Student: The target is a RING-type domain-containing protein from Emiliania huxleyi, possibly just one domain of it: MAPDLMETEDCCPLCMEDLDITERNFWPCKCGYQICLFCYRHIKEDLNGLCPACRTPYDDANVKLVTPDPQE

The starting binder is a nanobody: QVQLVESGGGLVQAGGSLRLSCAASGFTFPILNARWYRQAPGKEREWVAAISLRGSNTYYADSVKGRFTISRDNAKNTVYLQMNSLKPEDTAVYYCNVATLDSYAYLPEYWGQGTQVTVSA

Predicted starting complex, target first:
């Protein structure tokens, strides 16, 4: 991966597509690894349901409790 | 038995064009993002281009902007690099690199074997 492309955009780190306004406010894992809804749904429905970064199981309740922007 | 196979390389005169393909097989799911790299003799491998899942974002190294176009066909699980206005300094082995999701792994990166591109003066 080119070293500085991902850090300058609000993109999903898995698929590299832009995060829309809803997805920018979407934090499915407490570790802060943010992905788009397409990748999240795919991991939960078709794969193991674990965060790719920390391997914590995704919990839909955490998705409902996330507030806008704690991007540090 | 995941495989990436690059093709489309060859010998071409300066100013000519080539289209590289990177065909992915054995993956259960689509390629998420894809990249092309190249390595010239005696040099380090360098990044050339990248493309997002649906192709809405494409990225290029400064040395190839305006001349190369990355694209993909998700139905065929294949990534392309259209190379126009080729120069002798584009001579290199070109590698594709792809990322995908896997039930048992983090986002592993996969590399192809490379395809030789030689541009004569």
């Amino acid at each position: 991966m080119a070293p500085d492309l991902m850090e300058t955009e609000d993109c999903c780190p898995l698929c590299m597509e832009d995060l829309d306004i809803t997805e920018r406010n979407f934090w499915p894992c407490k570790c802060g690894y943010q992905i788009c809804l397409f990748c999240y749904r795919h991991i939960k429905e078709d794969l193991n349901g674990l965060c790719p970064a920390c391997r914590t199981p995704y919990d839909d309740a955490n998705v409902k409790l996330v507030t806008p922007d704690p991007q540090e | 038995q995941v495989q990436l196979v690059e093709s489309g390389g060859g010998l071409v005169q300066a100013g000519g064009s080539l289209r590289l393909s990177c065909a992915a097989s054995g993956f259960t799911f689509p390629i998420l993002n894809a990249r092309w790299y190249r390595q010239a003799p005696g040099k380090e491998r360098e990044w050339v281009a990248a493309i997002s899942l649906r192709g809405s974002n494409t990225y290029y190294a400064d040395s190839v902007k305006g001349r190369f176009t990355i694209s993909r066909d998700n139905a065929k699980n294949t990534v392309y690099l259209q190379m126009n206005s080729l120069k002798p300094e584009d001579t290199a082995v070109y590698y594709c690199n792809v990322a995908t999701l896997d039930s048992y792994a983090y986002l592993p990166e996969y590399w192809g074997q490379g395809t030789q591109v030689t541009v004569s003066a």

Where do they meet?

Tutor: All structures and outcomes here are computed, not measured, and numbering runs sequentially along each chain rather than by an antibody scheme. The binder's CDR2 lies along the target loop from C15 to D18. CDR1 and CDR3 meet the target's L14 and the region around its helical H42 and I43, while framework residues reach its N-terminus.

Student: What consequence does N33K have for binding?

Tutor: Predicted binding becomes stronger, so this is now the running best. In CDR1, asparagine hydrogen-bonds to the backbone of target L14. Lysine bonds to that of target P13 instead, still resting against M16. Its longer reach may suit this loop. Binder L101 also gains contact with target H42.

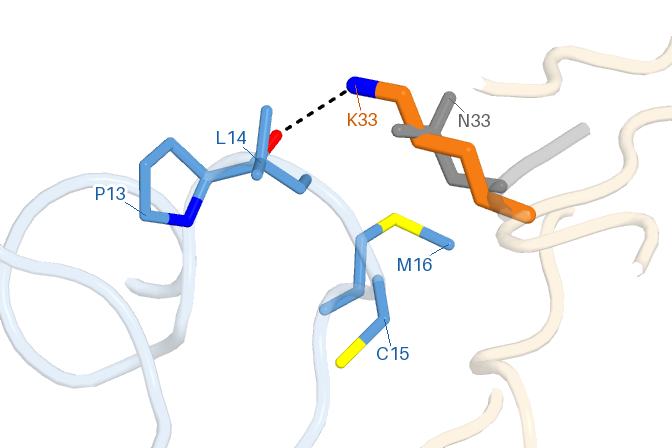
N33K, with the old side chain gray, the new one orange, and target P13, L14, C15 and M16 blue. Only one of the repeated predictions is pictured each time, with dashes for its possible hydrogen bonds; a bond that most other predictions lack is treated as absent in the text.

Student: Tighter or looser binding after Y104I?

Tutor: Looser, by prediction. The backbone of Y104, in CDR3, hydrogen-bonds to target N48 and R55, whereas isoleucine makes no lasting contact. Binder A105 loses its bond to R55 too, and salt bridges gained elsewhere do not compensate. A side chain branching close to the backbone may reshape the loop.

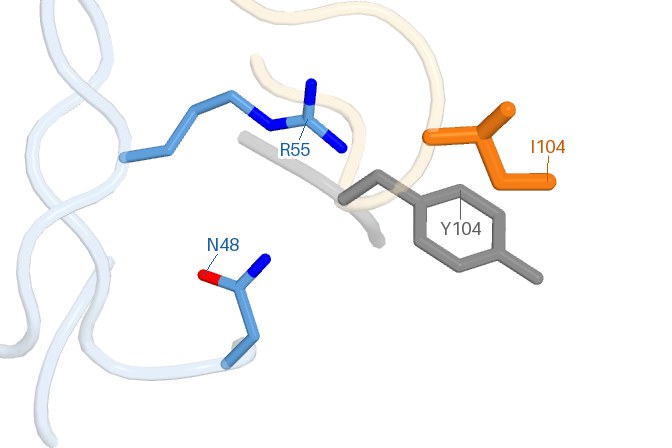
Y104I beside target N48 and R55.

Student: If S52G/R54E goes into the binder, is the complex more or less stable?

Tutor: Far less stable in the prediction, with no reliable placement of the binder. Both original CDR2 residues touch and hydrogen-bond to target E17. Removing serine's hydroxyl and putting a negative charge near that glutamate could each hurt, but their effects cannot be separated.

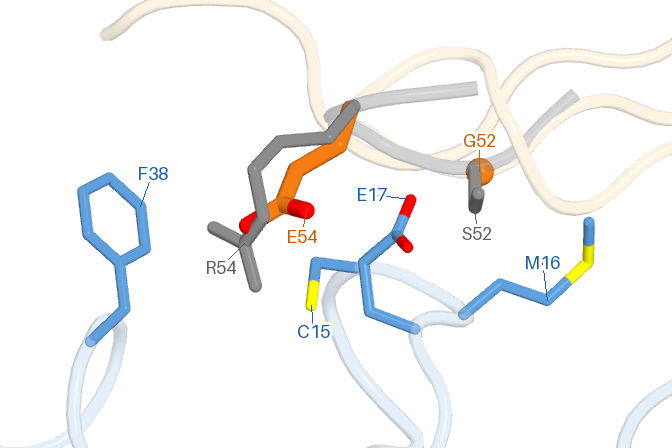
S52G/R54E with target C15, M16, E17 and F38.

Student: Can L53F/D102Y be regarded as beneficial for engaging the target?

Tutor: No, it is predicted to be detrimental. In CDR2, F53 keeps leucine's contacts with target C15, E17 and F38. In CDR3, D102 only grazes target L47, and tyrosine finds no steady partner. Binder L101 loses target H42 and binder A105 its bond to target R55, though either substitution could be responsible.

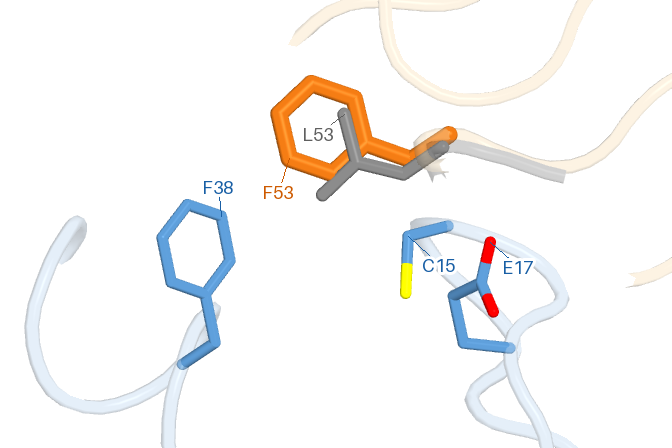
L53F with target C15, E17 and F38.

Student: What does N57R/Y59R do to binding?

Tutor: Modelled binding becomes weaker. In CDR2, N57 hydrogen-bonds to target D18 and the M16 backbone. Arginine keeps the backbone bond, forms a salt bridge with D18 and reaches target L5, T8 and C11. Binder position 59 trades faint contacts with target C11 and M16 for L5. However, binder K33 and A105 lose their bonds to target P13 and R55, so accommodating the arginines may cost more than it brings.

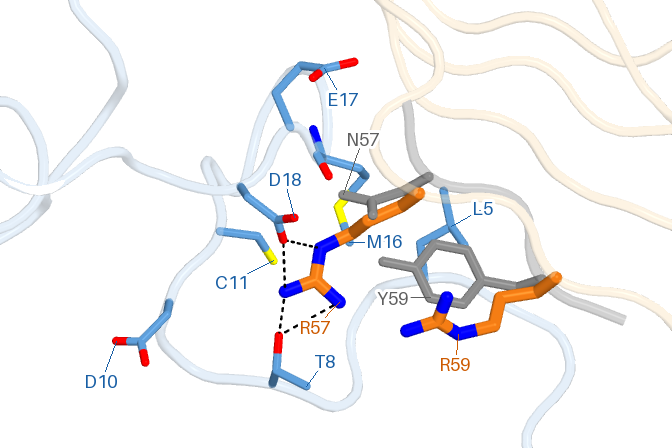
N57R/Y59R among target L5, T8, C11, M16 and D18.

Student: Is binding tighter or looser after L32V?

Tutor: Looser, as computed. Both side chains sit against target L14 and C15 from CDR1. The losses are in CDR3, where Y104, A105 and Y106 give up contacts with target N48 or R55, although binder S103 gains a bond to N48. The shorter valine may change how the binder settles.

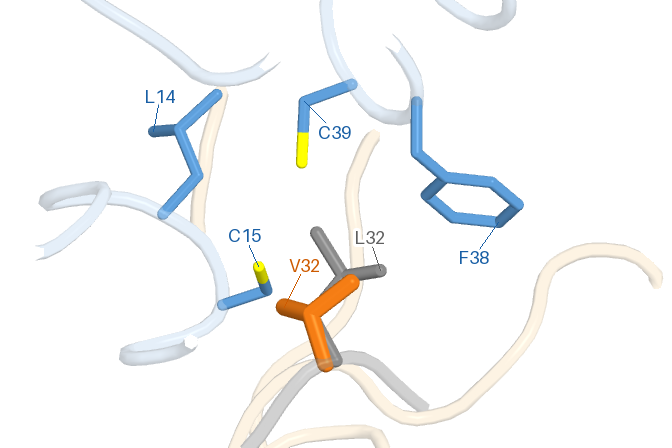
L32V near target L14, C15, F38 and C39.

Student: With L53F alone, is the complex more or less stable?

Tutor: Less stable, the prediction says. Phenylalanine preserves the backbone bonds to target C15 and E17 and the packing against C15 and F38. Yet binder F29 loses target L47, and binder L101 loses target H42. The bulkier ring perhaps nudges the binder away from that helix.

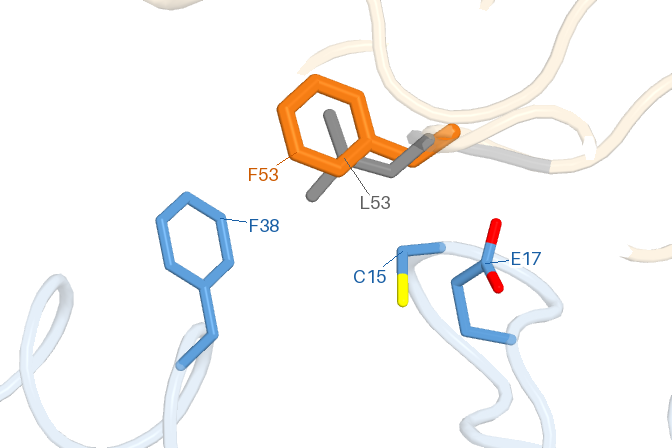
L53F beside target C15, E17 and F38.

Student: Is F29L/A34V beneficial?

Tutor: No, it is computed to be detrimental. Both positions are in CDR1. F29 lies against target H42 and L47, while leucine keeps only L47; position 34 has no persistent contact either way. Binder P30 picks up H42, but CDR3 loses contacts with target L14, N48 and R55. The missing ring may matter, though an indirect effect of valine is also possible.

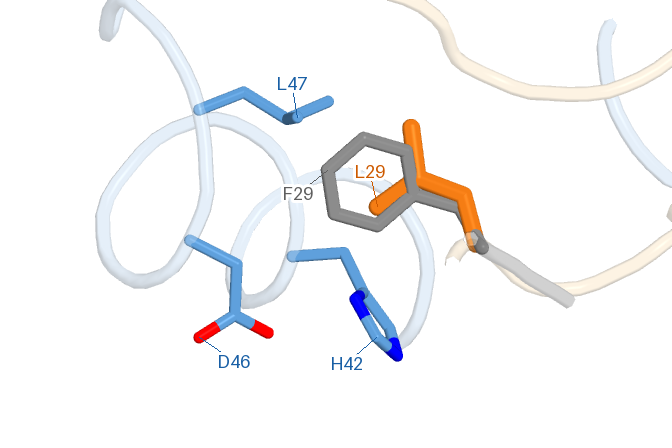
F29L with target H42, D46 and L47.

Student: What is the consequence of S52Y?

Tutor: Predicted binding becomes much weaker, and no dependable binding arrangement emerges. Serine tucks against target M16 and E17 and hydrogen-bonds to the latter. Tyrosine also has a hydroxyl, but carries it on a large ring that probably cannot fit here.

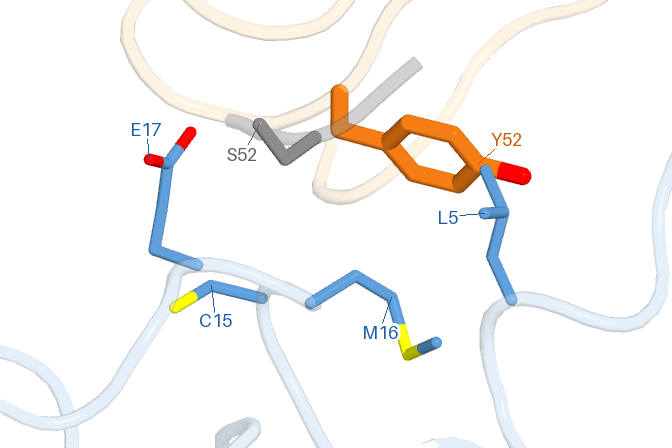
S52Y with target L5, C15, M16 and E17.

Student: Tighter or looser after N57I?

Tutor: Looser in the model. Isoleucine touches target M16, E17 and D18, but its side chain cannot reproduce asparagine's hydrogen bonds. Binder G55, Y104 and A105 also lose backbone bonds, although binder K33 gains contacts. Nonpolar packing seems a poor replacement beside this acidic stretch.

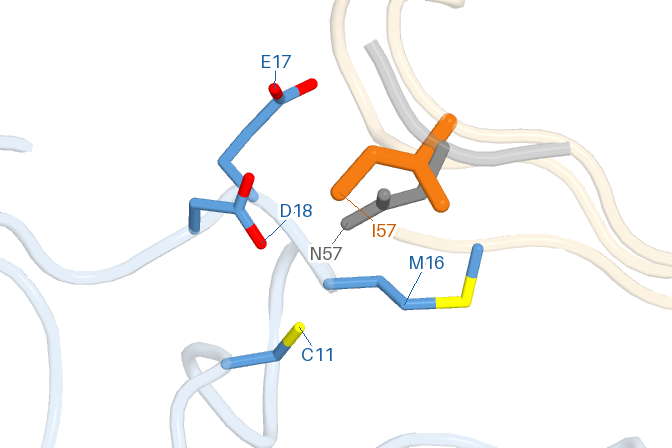
N57I beside target C11, M16, E17 and D18.

Student: If R54G goes in, is the complex more or less stable?

Tutor: It is expected to be less stable. The backbone bond to target E17 survives, but arginine's packing against it disappears, as does binder L101's contact with target H42. Glycine may make CDR2 too flexible, and it removes a positive charge near the glutamate.

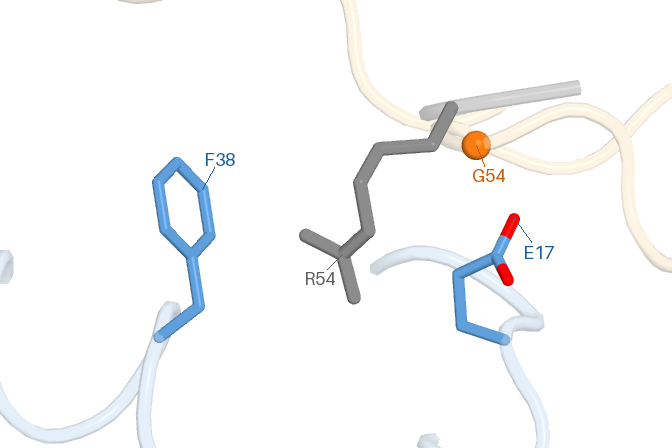
R54G with target E17 and F38.

Student: Can F29H/P108V be counted as beneficial?

Tutor: Yes, it is predicted to be beneficial, and it joins N33K in the running best. Histidine keeps a ring against target H42 and L47, while position 108 in CDR3 has no sustained contact before or after. Binder P30, K33 and L53 gain packing against target H42, L14 and E17, respectively. That suggests a closer overall fit, which cannot be credited to either substitution alone.

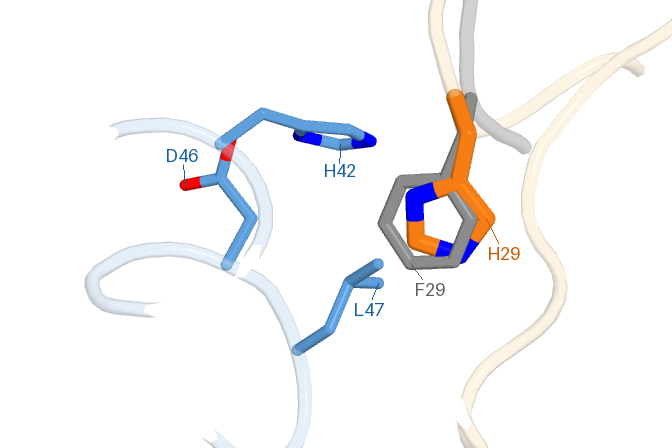
F29H with target H42, D46 and L47.

Student: How does S52E/G55L affect binding?

Tutor: Computed binding becomes far weaker, leaving the binder's position uncertain. S52 and the backbone of G55, both in CDR2, normally hydrogen-bond to target E17. Glutamate could crowd and repel that residue, while leucine could strain a turn that suits glycine.

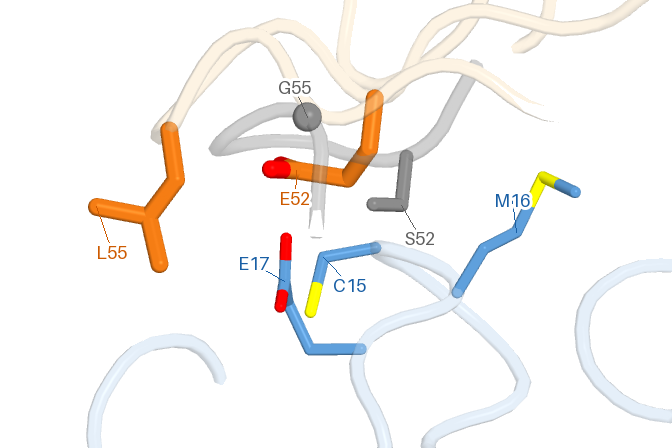
S52E/G55L with target C15, M16 and E17.

Student: Tighter or looser binding with K33Y/A105G?

Tutor: Looser, according to the prediction. In the running best, K33 forms a salt bridge with target E7, bonds to the P13 backbone and touches L14 and M16. Tyrosine retains only M16. In CDR3, glycine exchanges alanine's packing against target I43 for glancing contacts nearby. Either loss could contribute.

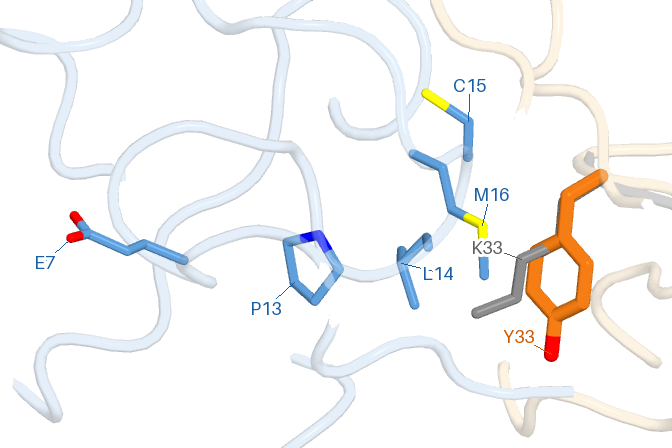
K33Y among target E7, P13, L14 and M16.

Student: Does L32I/G55N make the complex more or less stable?

Tutor: Much less stable, as modelled. Isoleucine retains target L14 and C15, and asparagine keeps the backbone bond to target E17 while adding another bond and packing there. But binder H29 and P30 lose target H42, and H29 also loses target L47. Disengaging this part of CDR1 may outweigh the local gains.

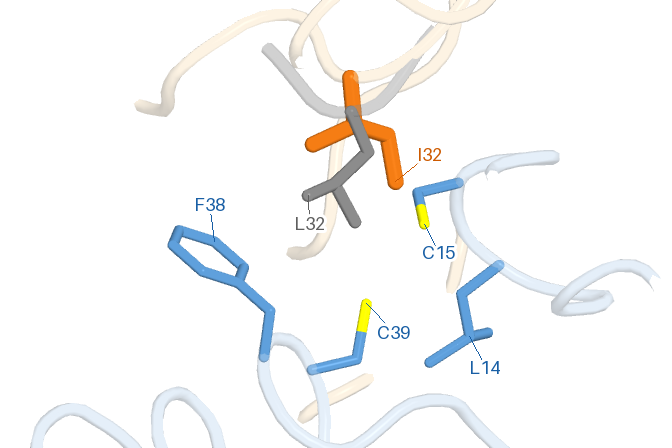
L32I near target L14, C15, F38 and C39.

Student: Is R35F/A105T beneficial for engagement?

Tutor: Yes, the prediction favors it, and it becomes the running best. In CDR1, R35 touches target A2 and forms a salt bridge with E7, whereas phenylalanine merely brushes target L5. In CDR3, threonine keeps alanine's contact with target I43 and adds packing against P52, a hydrogen bond to N48 and a backbone bond to R55. Its methyl and hydroxyl plausibly suit this partly polar patch, though neither substitution is tested alone.

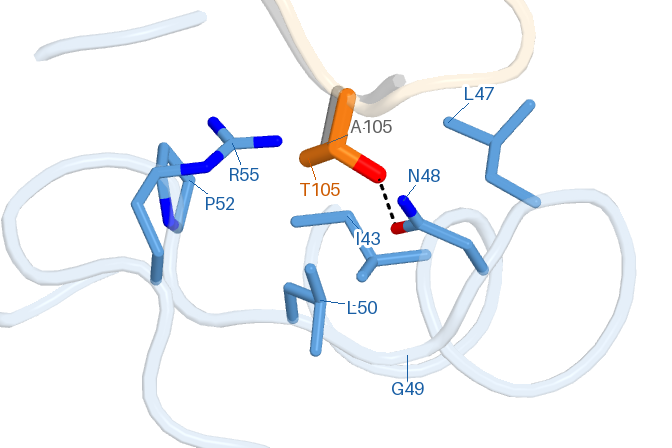
A105T among target I43, N48, P52 and R55.

Student: What consequence does S52T/G55F have?

Tutor: Predicted binding becomes weaker. Threonine preserves serine's contacts with target M16 and E17, and phenylalanine keeps the backbone bond to E17 while adding packing. However, binder L53 loses its backbone pairing with target C15, binder H29 loses target H42, and binder K33 shifts its bond from target P13 to L14. The added bulk may displace CDR2.

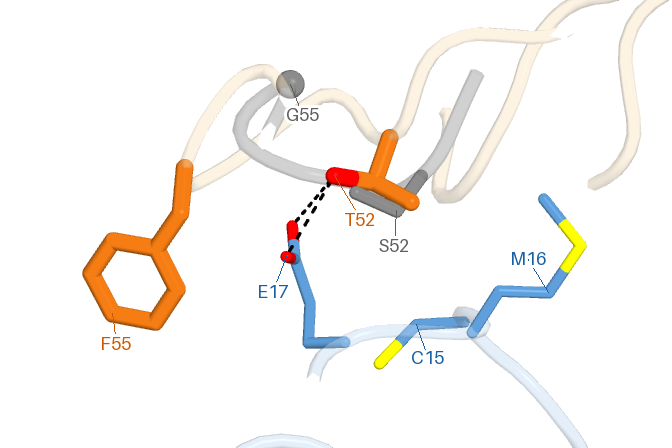
S52T/G55F with target C15, M16 and E17.

Student: Which design is best overall?

Tutor: The one carrying F29H/N33K/R35F/A105T/P108V, which is predicted to bind far better than the start and has a confidently modelled interface: QVQLVESGGGLVQAGGSLRLSCAASGFTHPILKAFWYRQAPGKEREWVAAISLRGSNTYYADSVKGRFTISRDNAKNTVYLQMNSLKPEDTAVYYCNVATLDSYTYLVEYWGQGTQVTVSA

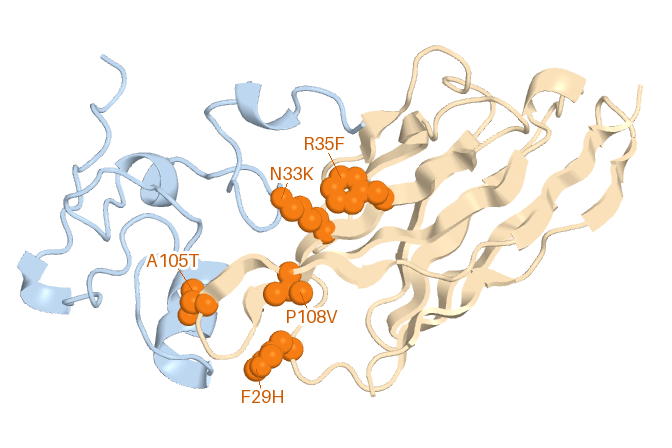
The whole final complex, with the target pale blue, the binder pale orange and side chains that differ from the start as orange spheres.

Student: So what does this target want from a binder?

Tutor: The predictions favor a CDR2 fitted closely around target E17: small, polar S52, backbone bonds from L53, R54 and G55, and a hydrogen bond from S56, with N57 bonding to target M16 and D18. Leucine is preferred to phenylalanine at 53, arginine to glycine at 54, and asparagine to isoleucine at 57.

In CDR1, they favor leucine at 32 against target L14 and C15, lysine at 33 reaching the target backbone, and possibly a ring at 29 against target H42 and L47. In CDR3, the best design has nonpolar L101 against target L14, I43 and L47, with Y104's backbone and the small, polar T105 bonding to target N48 and R55.

Above all, they argue against bulk at binder position 52. Replacing G55 also looks risky, although it is only changed alongside other residues. Avoid judging a substitution by its own contacts, since several designs keep or add them, lose others across the interface, and are predicted to bind more weakly.